Side chains at the interface of a nanobody and a cupin protein

The target is a cupin domain-containing protein with this sequence: MHRIHIERAISAERQTELGIKRWPVWEKEVSTFPWTYDCSETCWLIEGEVIVTPNGGKPVTMYAGDLATFPAGMSCTWQITAPLRKHFQFG

The binder is a nanobody of 117 residues that starts as: QLQLVESGGGLVQAGGSLRLSCTASGSYEGIGWFRQGPGKEREFVAYIISSSGSTYYADSVKGRFTISRDNAKNTLYLQMNSLKSEDTAVYYCAAFGDVDGRFRAVWGKGTRVTVSS

A model of the two together, with the target as the first chain:
């Protein structure tokens, strides 16, 4: 079961609660590539825009301020449509 | 394609120093160190963003650990100073990169660090 869980535009209080600023940062330019999650990942988009399409599933678009959890075992396609930076955490 | 091999772990007394190495066999877009202590969940230690070279550290290691790279050797280092018993863990190198045509998080097998009091 591969469902992306998204909390849209989370509050500053929620960000502090999660400790997001202490997570490492990942960056990528506009591009399209396949991605596989061998372990789960939670990320918070700092800037940019991406469309994530799980294999066999419906696309989900994510924007700056969104918090997303990607389940372990999911394969998908990432289509970054604006240069992207995100905080990320495994597990 | 992308593979990571750690080395440099061992037994060291509290207050001592140790340097870990991680050699990558391929390209990556960010690389860092994570660790798992006895009975604990895996936790972030230090990370470098490939494009900017910016570094990030867990609060528990700031001022004591330094992450660095030698791009000519495709090798990541973790200099660990002022070691504490709490630093005892298996240390893993991890990176985002292409494996079999797919982007994913790639992990090494780990190297054990034991800090004795």
């Amino acid at each position: 079961m591969h469902r992306i869980h998204i909390e849209r535009a989370i509050s500053a209080e929620r960000q502090t609660e999660l400790g997001i600023k202490r997570w490492p940062v990942w960056e990528k330019e506009v591009s399209t590539f396949p991605w596989t999650y061998d372990c789960s990942e939670t990320c918070w988009l700092i800037e940019g825009e991406v469309i994530v399409t799980p294999n066999g599933g419906k696309p989900v678009t994510m924007y700056a301020g969104d918090l997303a959890t990607f389940p372990a075992g999911m394969s998908c396609t990432w289509q970054i449509t604006a240069p992207l930076r995100k905080h990320f955490q495994f597990g | 394609q992308l593979q990571l091999v750690e080395s440099g772990g061992g037994l060291v007394q509290a207050g001592g120093s140790l340097r870990l190495s991680c050699t990558a066999s391929g390209s990556y877009e960010g690389i860092g160190w994570f660790r798992q202590g006895p009975g604990k969940e895996r936790e972030f230690v230090a990370y470098i963003i490939s494009s900017s070279g910016s570094t990030y550290y867990a609060d528990s290691v700031k001022g004591r650990f330094t992450i660095s790279r030698d791009n000519a050797k495709n090798t990541l280092y973790l200099q660990m100073n002022s070691l504490k018993s709490e630093d005892t863990a298996v240390y893993y190198c991890a990176a985002f990169g292409d494996v079999d045509g797919r982007f994913r998080a790639v992990w090494g097998k780990g190297t054990r660090v034991t800090v004795s009091s």

The site lies mostly on the target's strands and is rich in aromatic residues, including Trp26, Phe33, Trp35, Phe88 and Phe90. Alongside them are Pro24, Val25, Pro34 and Thr36, and charged residues such as Glu27, Lys28 and Asp38. Numbering is sequential along each chain and follows no antibody scheme.

Each round makes one substitution in the parent, meaning the best design so far. The structures and the direction of every change in binding come from computation, and none has been checked by experiment.

Round 1 makes Asp98Phe in the nanobody's third binding loop, CDR3, and is predicted to strengthen binding greatly. The aspartate has no stable partner on the target, whereas the phenylalanine rests against target Phe33. The gain may come from the new ring contact, from removing a charge beside a nonpolar surface, or from both. This variant becomes the parent.

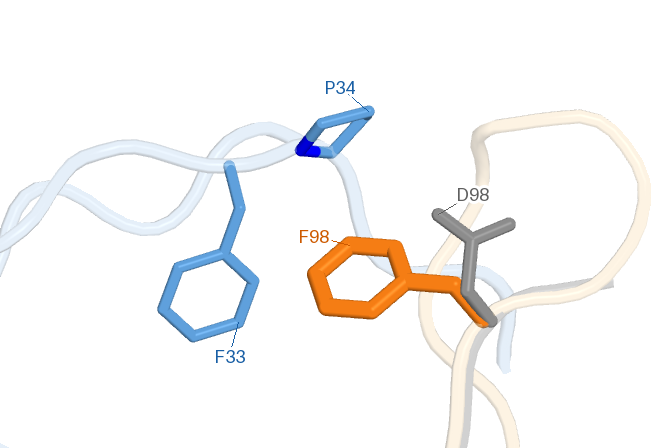
Asp98Phe beside target Phe33 and Pro34, with the old side chain in gray, the new one in orange and target residues in blue. Throughout, dashed lines are the polar contacts of just the one model drawn; the text follows the consensus of the predictions, so the two can differ.

Round 2 tries Phe98Tyr, which is predicted to be tolerated, with binding about the same. Tyrosine meets target Phe33 as phenylalanine does, and its added hydroxyl finds no hydrogen bond to the target. The parent keeps Phe98.

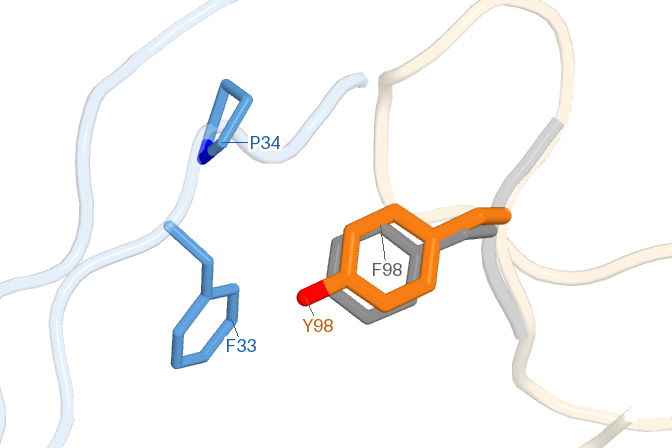
Phe98Tyr with target Phe33 and Pro34.

In round 3 the substitution is Phe98Leu, and predicted binding is weaker. Leucine is hydrophobic too, but its shorter, branched side chain does not hold the contact with target Phe33. A backbone hydrogen bond appears elsewhere, between binder Glu29 and target Trp26, apparently without making up the difference. Phe98 stays.

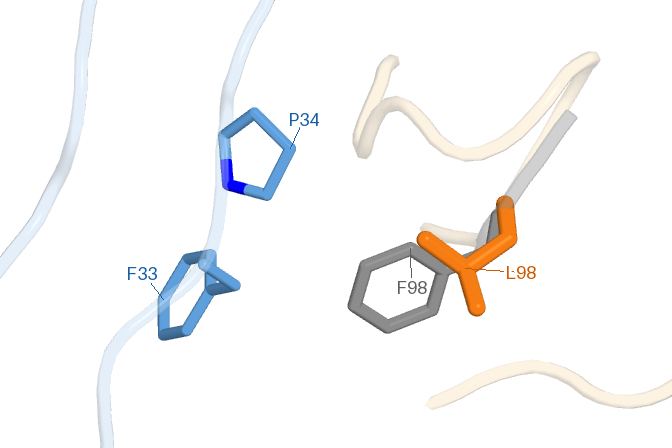
Phe98Leu with target Phe33 and Pro34.

Round 4, Phe98Glu, is predicted to diminish binding and is set aside. The contact with target Phe33 disappears, and glutamate, like the original aspartate, finds no lasting replacement. Both acids fare worse than phenylalanine, which suggests that negative charge is a poor match for this spot.

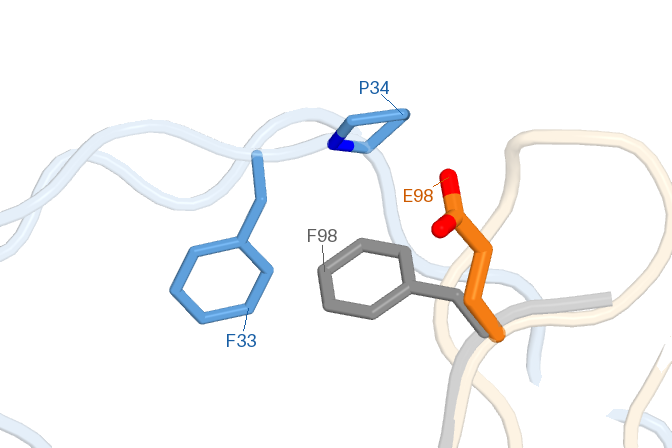
Phe98Glu with target Phe33 and Pro34.

Round 5 moves along CDR3 to Phe103Tyr, which is predicted to be advantageous. The phenylalanine nestles among target Trp26, Phe33 and Trp35, while its backbone hydrogen-bonds to the backbone of target Pro34 and Thr36. Tyrosine preserves all of this and adds a hydrogen bond to Trp26. That bond is the likely source of the gain, since the same hydroxyl had no partner and brought no benefit at position 98. Tyr103 joins Phe98 in the parent.

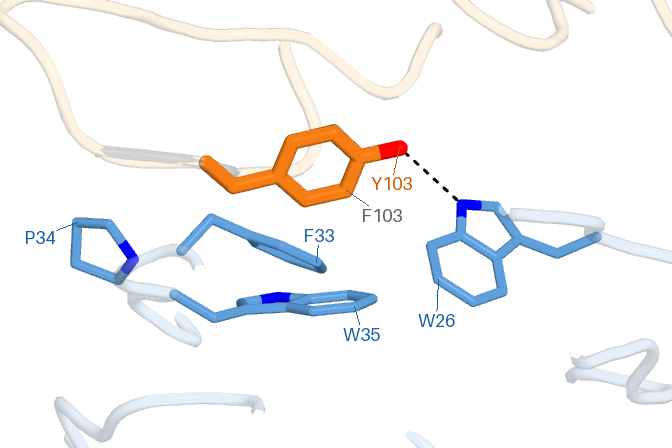
Phe103Tyr among target Trp26, Phe33, Pro34 and Trp35.

With Tyr103Trp in round 6, the nanobody is predicted to bind far more weakly. Tryptophan retains the backbone hydrogen bonds and still lies against target Phe33 and Trp35, but it loses both the packing and the hydrogen bond with Trp26. Binder Phe98 also comes away from target Phe33, so the larger ring may be disturbing the rest of the loop. Tyr103 is retained.

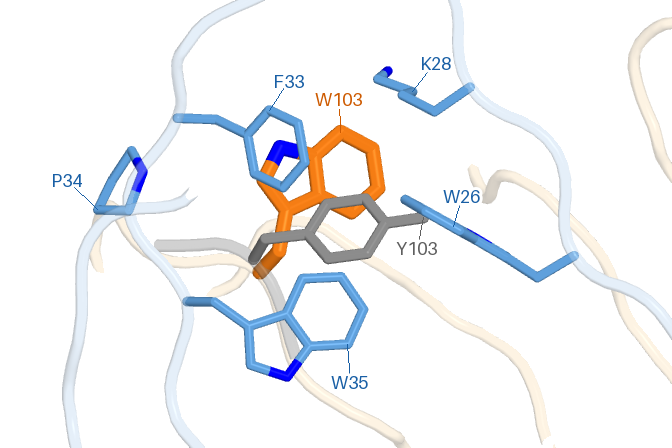
Tyr103Trp among target Trp26, Lys28, Phe33, Pro34 and Trp35.

Round 7 changes the neighboring residue with Arg102Val, and predicted binding is essentially unchanged. Arginine leans on target Pro34 and hydrogen-bonds to Thr36 and to the backbone of Trp35 and Cys76. Valine gives up those bonds and instead fits against Pro34, Trp35 and Thr36. Nonpolar contact may compensate, or the bonds may be worth little in competition with water. The parent keeps Arg102.

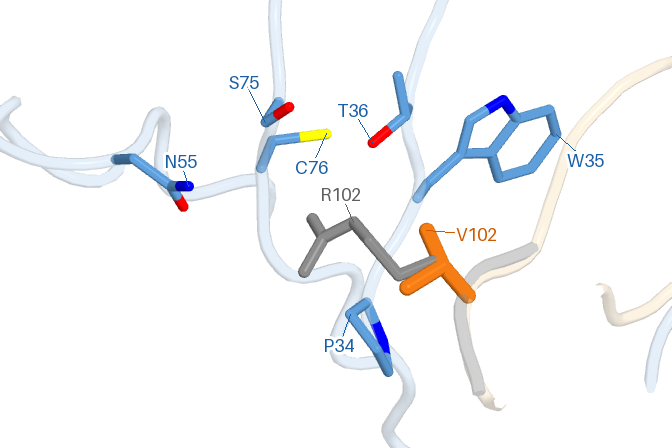
Arg102Val with target Pro34, Trp35, Thr36 and Cys76.

Round 8 introduces Tyr103Asp, which is predicted to be severely damaging. The variant cannot be placed reliably on the target, so its contacts are unknown. A reasonable inference is that a short, charged side chain cannot stand in for a ring among target Trp26, Phe33 and Trp35. The parent is unchanged.

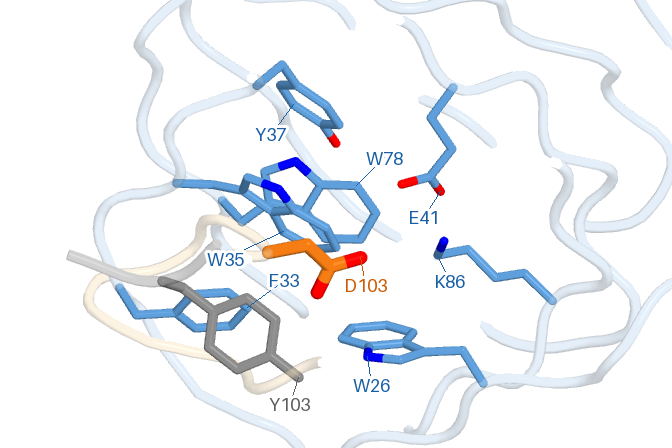
Tyr103Asp laid onto the parent's pose, with target residues including Trp26, Phe33 and Trp35.

Round 9 makes Phe96Trp, near the start of CDR3, and is predicted to weaken binding sharply. Phenylalanine sits against target Trp26, Trp35, Phe88 and Phe90. Tryptophan touches all of these and reaches Glu41 as well, and a close approach between binder Glu29 and the target's own Glu29 goes away. These contacts do not explain the loss, though the bigger ring may fit the aromatic cluster poorly. Phe96 stays.

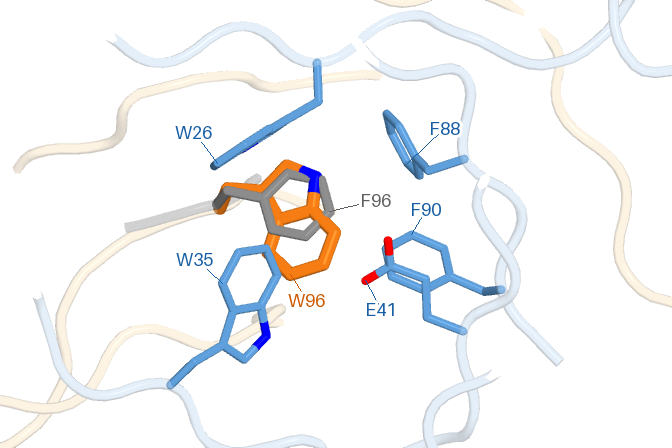
Phe96Trp among target Trp26, Trp35, Glu41, Phe88 and Phe90.

In round 10, Glu29Asp in the first binding loop is predicted to boost binding. The binder's glutamate lies along target Lys28 and forms a salt bridge with it, but also sits close to the negative charge of target Glu29. Aspartate, one carbon shorter, keeps the bridge while giving up the packing and the like-charge approach, which plausibly relieves repulsion. Elsewhere, binder Tyr103 gains contact with target Lys28, and binder Arg102 loses its hydrogen bond to the backbone of target Cys76. Asp29 is carried forward with Phe98 and Tyr103.

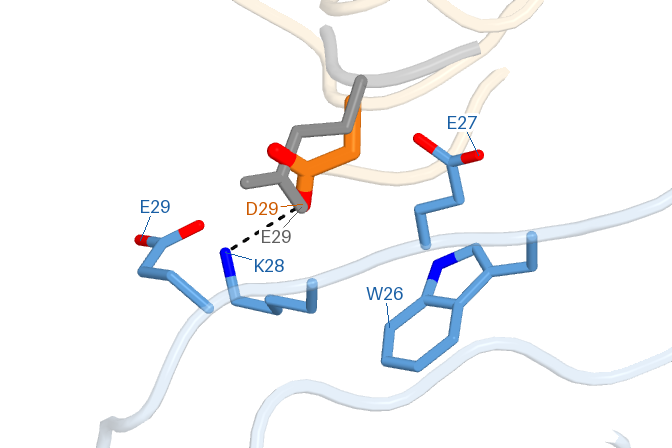
Binder Glu29Asp with target Trp26, Glu27, Lys28 and Glu29.

Round 11 tests Tyr56Val at the edge of the second binding loop, and predicted binding is weaker. Tyrosine covers target Pro24 and Val25, while valine only grazes Arg22 and Trp23. The smaller side chain seems too short to span that nonpolar patch, and the parent keeps Tyr56.

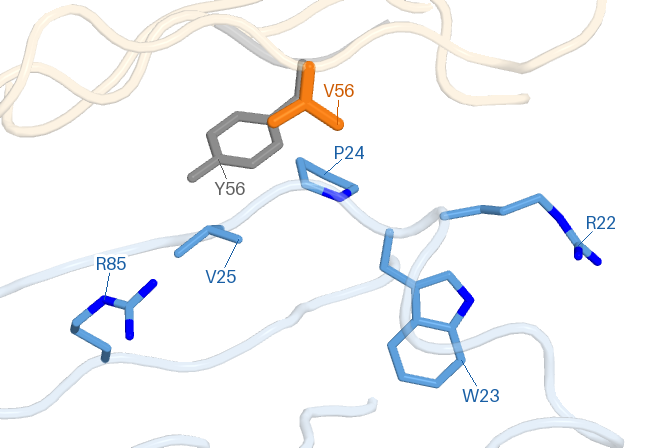
Tyr56Val with target Arg22, Trp23, Pro24 and Val25.

Round 12 places Ser51Asp in the second loop and is predicted to be tolerated, with no clear change. Serine hydrogen-bonds to target Glu27, and aspartate makes no persistent contact. That bond therefore appears to contribute little, and the new acid may simply stay clear of the glutamate. Ser51 remains.

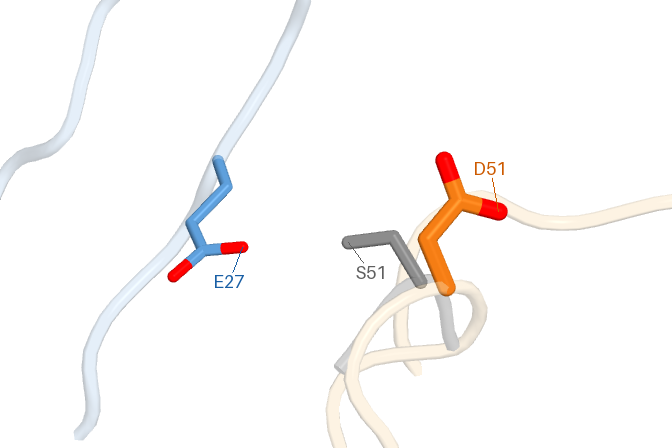
Ser51Asp beside target Glu27.

Round 13, Tyr103Gly, is predicted to diminish binding greatly and is dropped. Glycine still makes the backbone hydrogen bonds to target Pro34 and Thr36, but all side-chain contact with Trp26, Lys28, Phe33 and Trp35 is gone. Backbone pairing alone is apparently not enough here, and glycine may also make the loop more flexible.

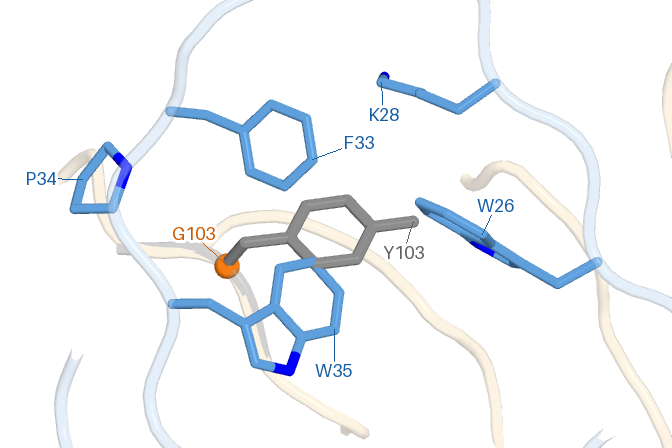
Tyr103Gly among target Trp26, Lys28, Phe33, Pro34 and Trp35.

In round 14, Ala105Asn near the end of CDR3 is predicted to be highly damaging. Alanine sets its methyl group against target Phe90, while the asparagine variant yields no dependable model of the complex. With no new contacts to inspect, the explanation is tentative: a larger, polar amide may not fit beside that ring. Ala105 is kept.

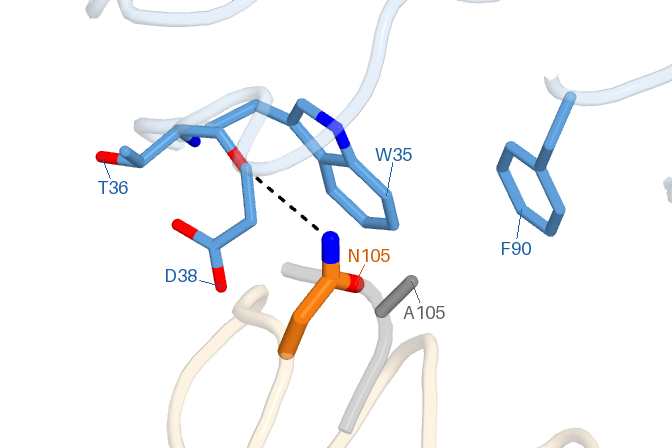
Ala105Asn with target Trp35, Thr36, Asp38 and Phe90.

Round 15 makes Phe98Thr, and predicted binding is about level with the parent's. Threonine loses the contact with target Phe33 and settles on nothing else. Leucine and glutamate lost the same contact in an earlier parent and fell behind, so contacts alone do not account for this result. It suggests that removing aspartate supplied part of the gain in round 1, and that a ring is not essential. The parent retains Phe98.

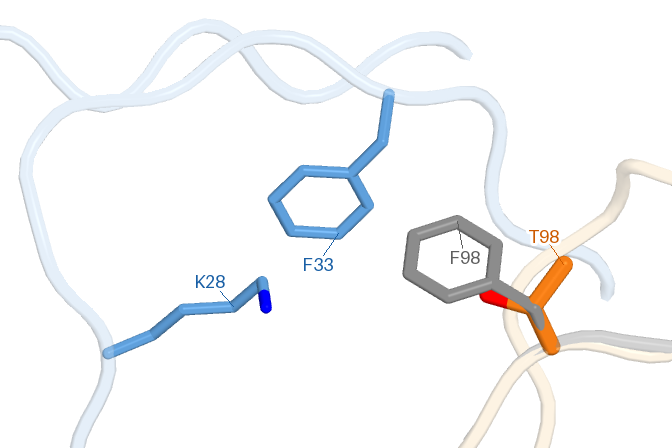
Phe98Thr with target Lys28 and Phe33.

With Tyr103Lys in round 16, the nanobody is predicted to bind much more weakly. No trustworthy bound arrangement emerges to compare with the tyrosine's contacts. Lysine has length but no flat ring, and it would probably bring a positive charge close to target Lys28. Tyr103 stays in place.

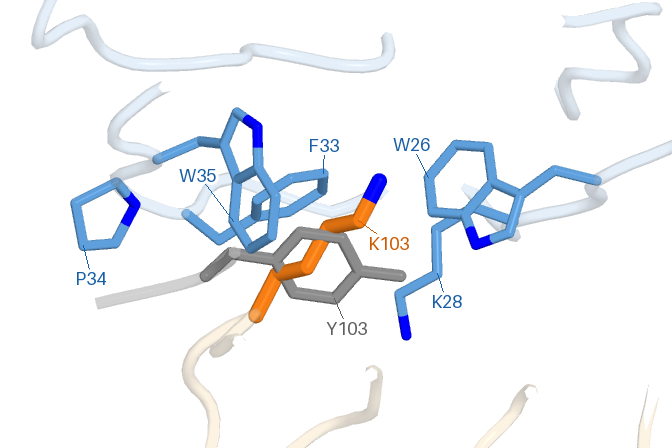
Tyr103Lys among target Trp26, Lys28, Phe33, Pro34 and Trp35.

Round 17 tries Arg102Asn, which is predicted to be neutral for binding. Asparagine maintains a hydrogen bond to target Thr36 but loses arginine's contact with Pro34. Together with the valine result, this implies that position 102 needs neither a long side chain nor a positive charge. Arg102 remains in the parent.

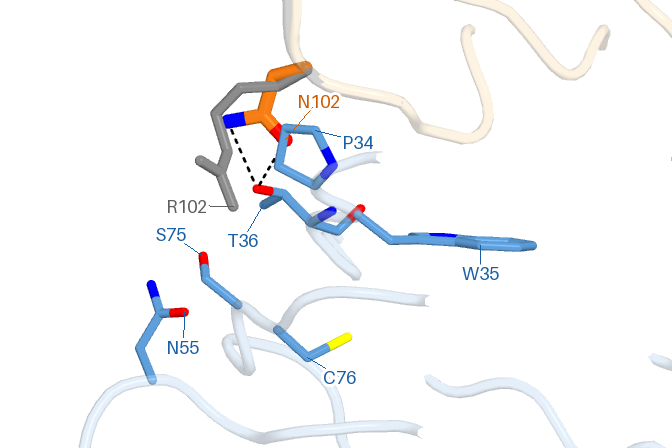
Arg102Asn with target Pro34, Trp35, Thr36 and Cys76.

Round 18 brings Tyr56Gln, and predicted binding holds about steady. Glutamine lies across target Pro24 and Val25, as tyrosine does, and adds a hydrogen bond to the backbone of Val25. Set beside the valine variant, this suggests that reaching the patch matters more than being aromatic. The extra bond brings no net advantage, and Tyr56 stays.

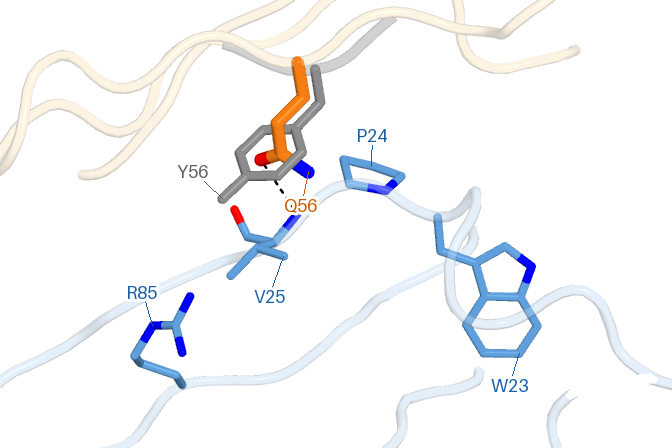
Tyr56Gln with target Trp23, Pro24, Val25 and Arg85.

In round 19, Asp29Thr is predicted to weaken binding. The salt bridge to target Lys28 is lost, and the neutral threonine only brushes Trp26 and Glu27. The two side chains are similar in size, so the missing charge is the likely cause. Asp29 is kept.

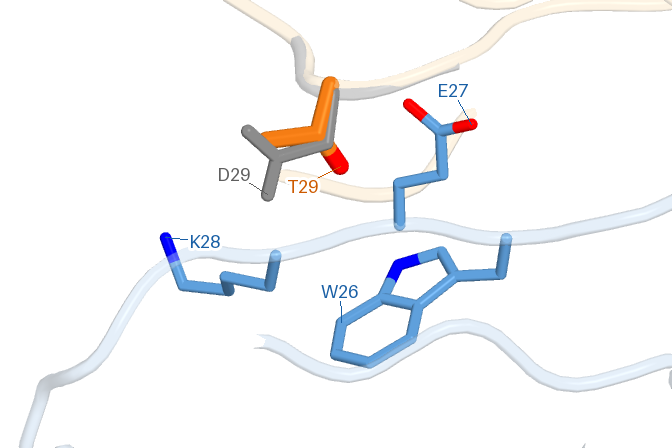
Asp29Thr with target Trp26, Glu27 and Lys28.

The best design overall carries Glu29Asp/Asp98Phe/Phe103Tyr. Its interface is modelled with confidence, and it is predicted to bind far more tightly than the starting nanobody. Its sequence is: QLQLVESGGGLVQAGGSLRLSCTASGSYDGIGWFRQGPGKEREFVAYIISSSGSTYYADSVKGRFTISRDNAKNTLYLQMNSLKSEDTAVYYCAAFGFVDGRYRAVWGKGTRVTVSS

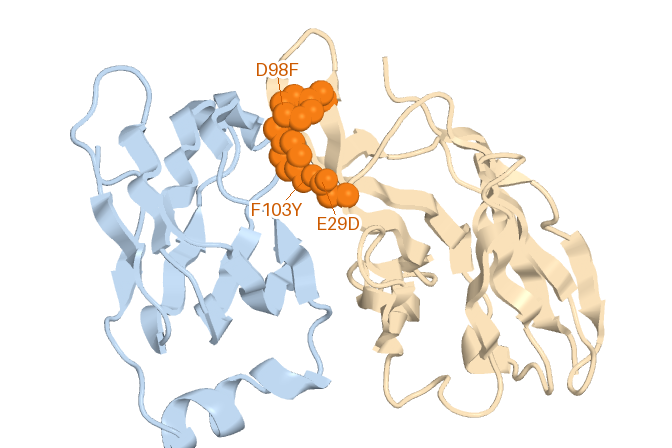
The whole final complex, with the target in pale blue, the binder in pale orange and the side chains that differ from the start as orange spheres.

Against this target, the predictions favor a CDR3 that closely fits the aromatic surface. Binder position 103 does best with tyrosine, which lies among target Trp26, Phe33 and Trp35 and hydrogen-bonds to Trp26 while its backbone pairs with Pro34 and Thr36. Position 96 favors phenylalanine over tryptophan in the neighboring aromatic cluster, and position 105 favors a small alanine over asparagine beside target Phe90. The largest predicted losses come at these three positions, so avoid tryptophan at 96 or 103, a charge or glycine at 103, and asparagine at 105.

Around that core, the predictions favor a short acid at binder position 29, able to pair with target Lys28 while staying away from target Glu29. Position 56 needs enough reach to cover target Pro24 and Val25, which tyrosine and glutamine have and valine lacks. Position 98 accepts phenylalanine, tyrosine or threonine, but does worse with leucine or an acid. Positions 51 and 102 tolerate the substitutions tried, so their side-chain hydrogen bonds appear to matter less to predicted binding than the fit of the core.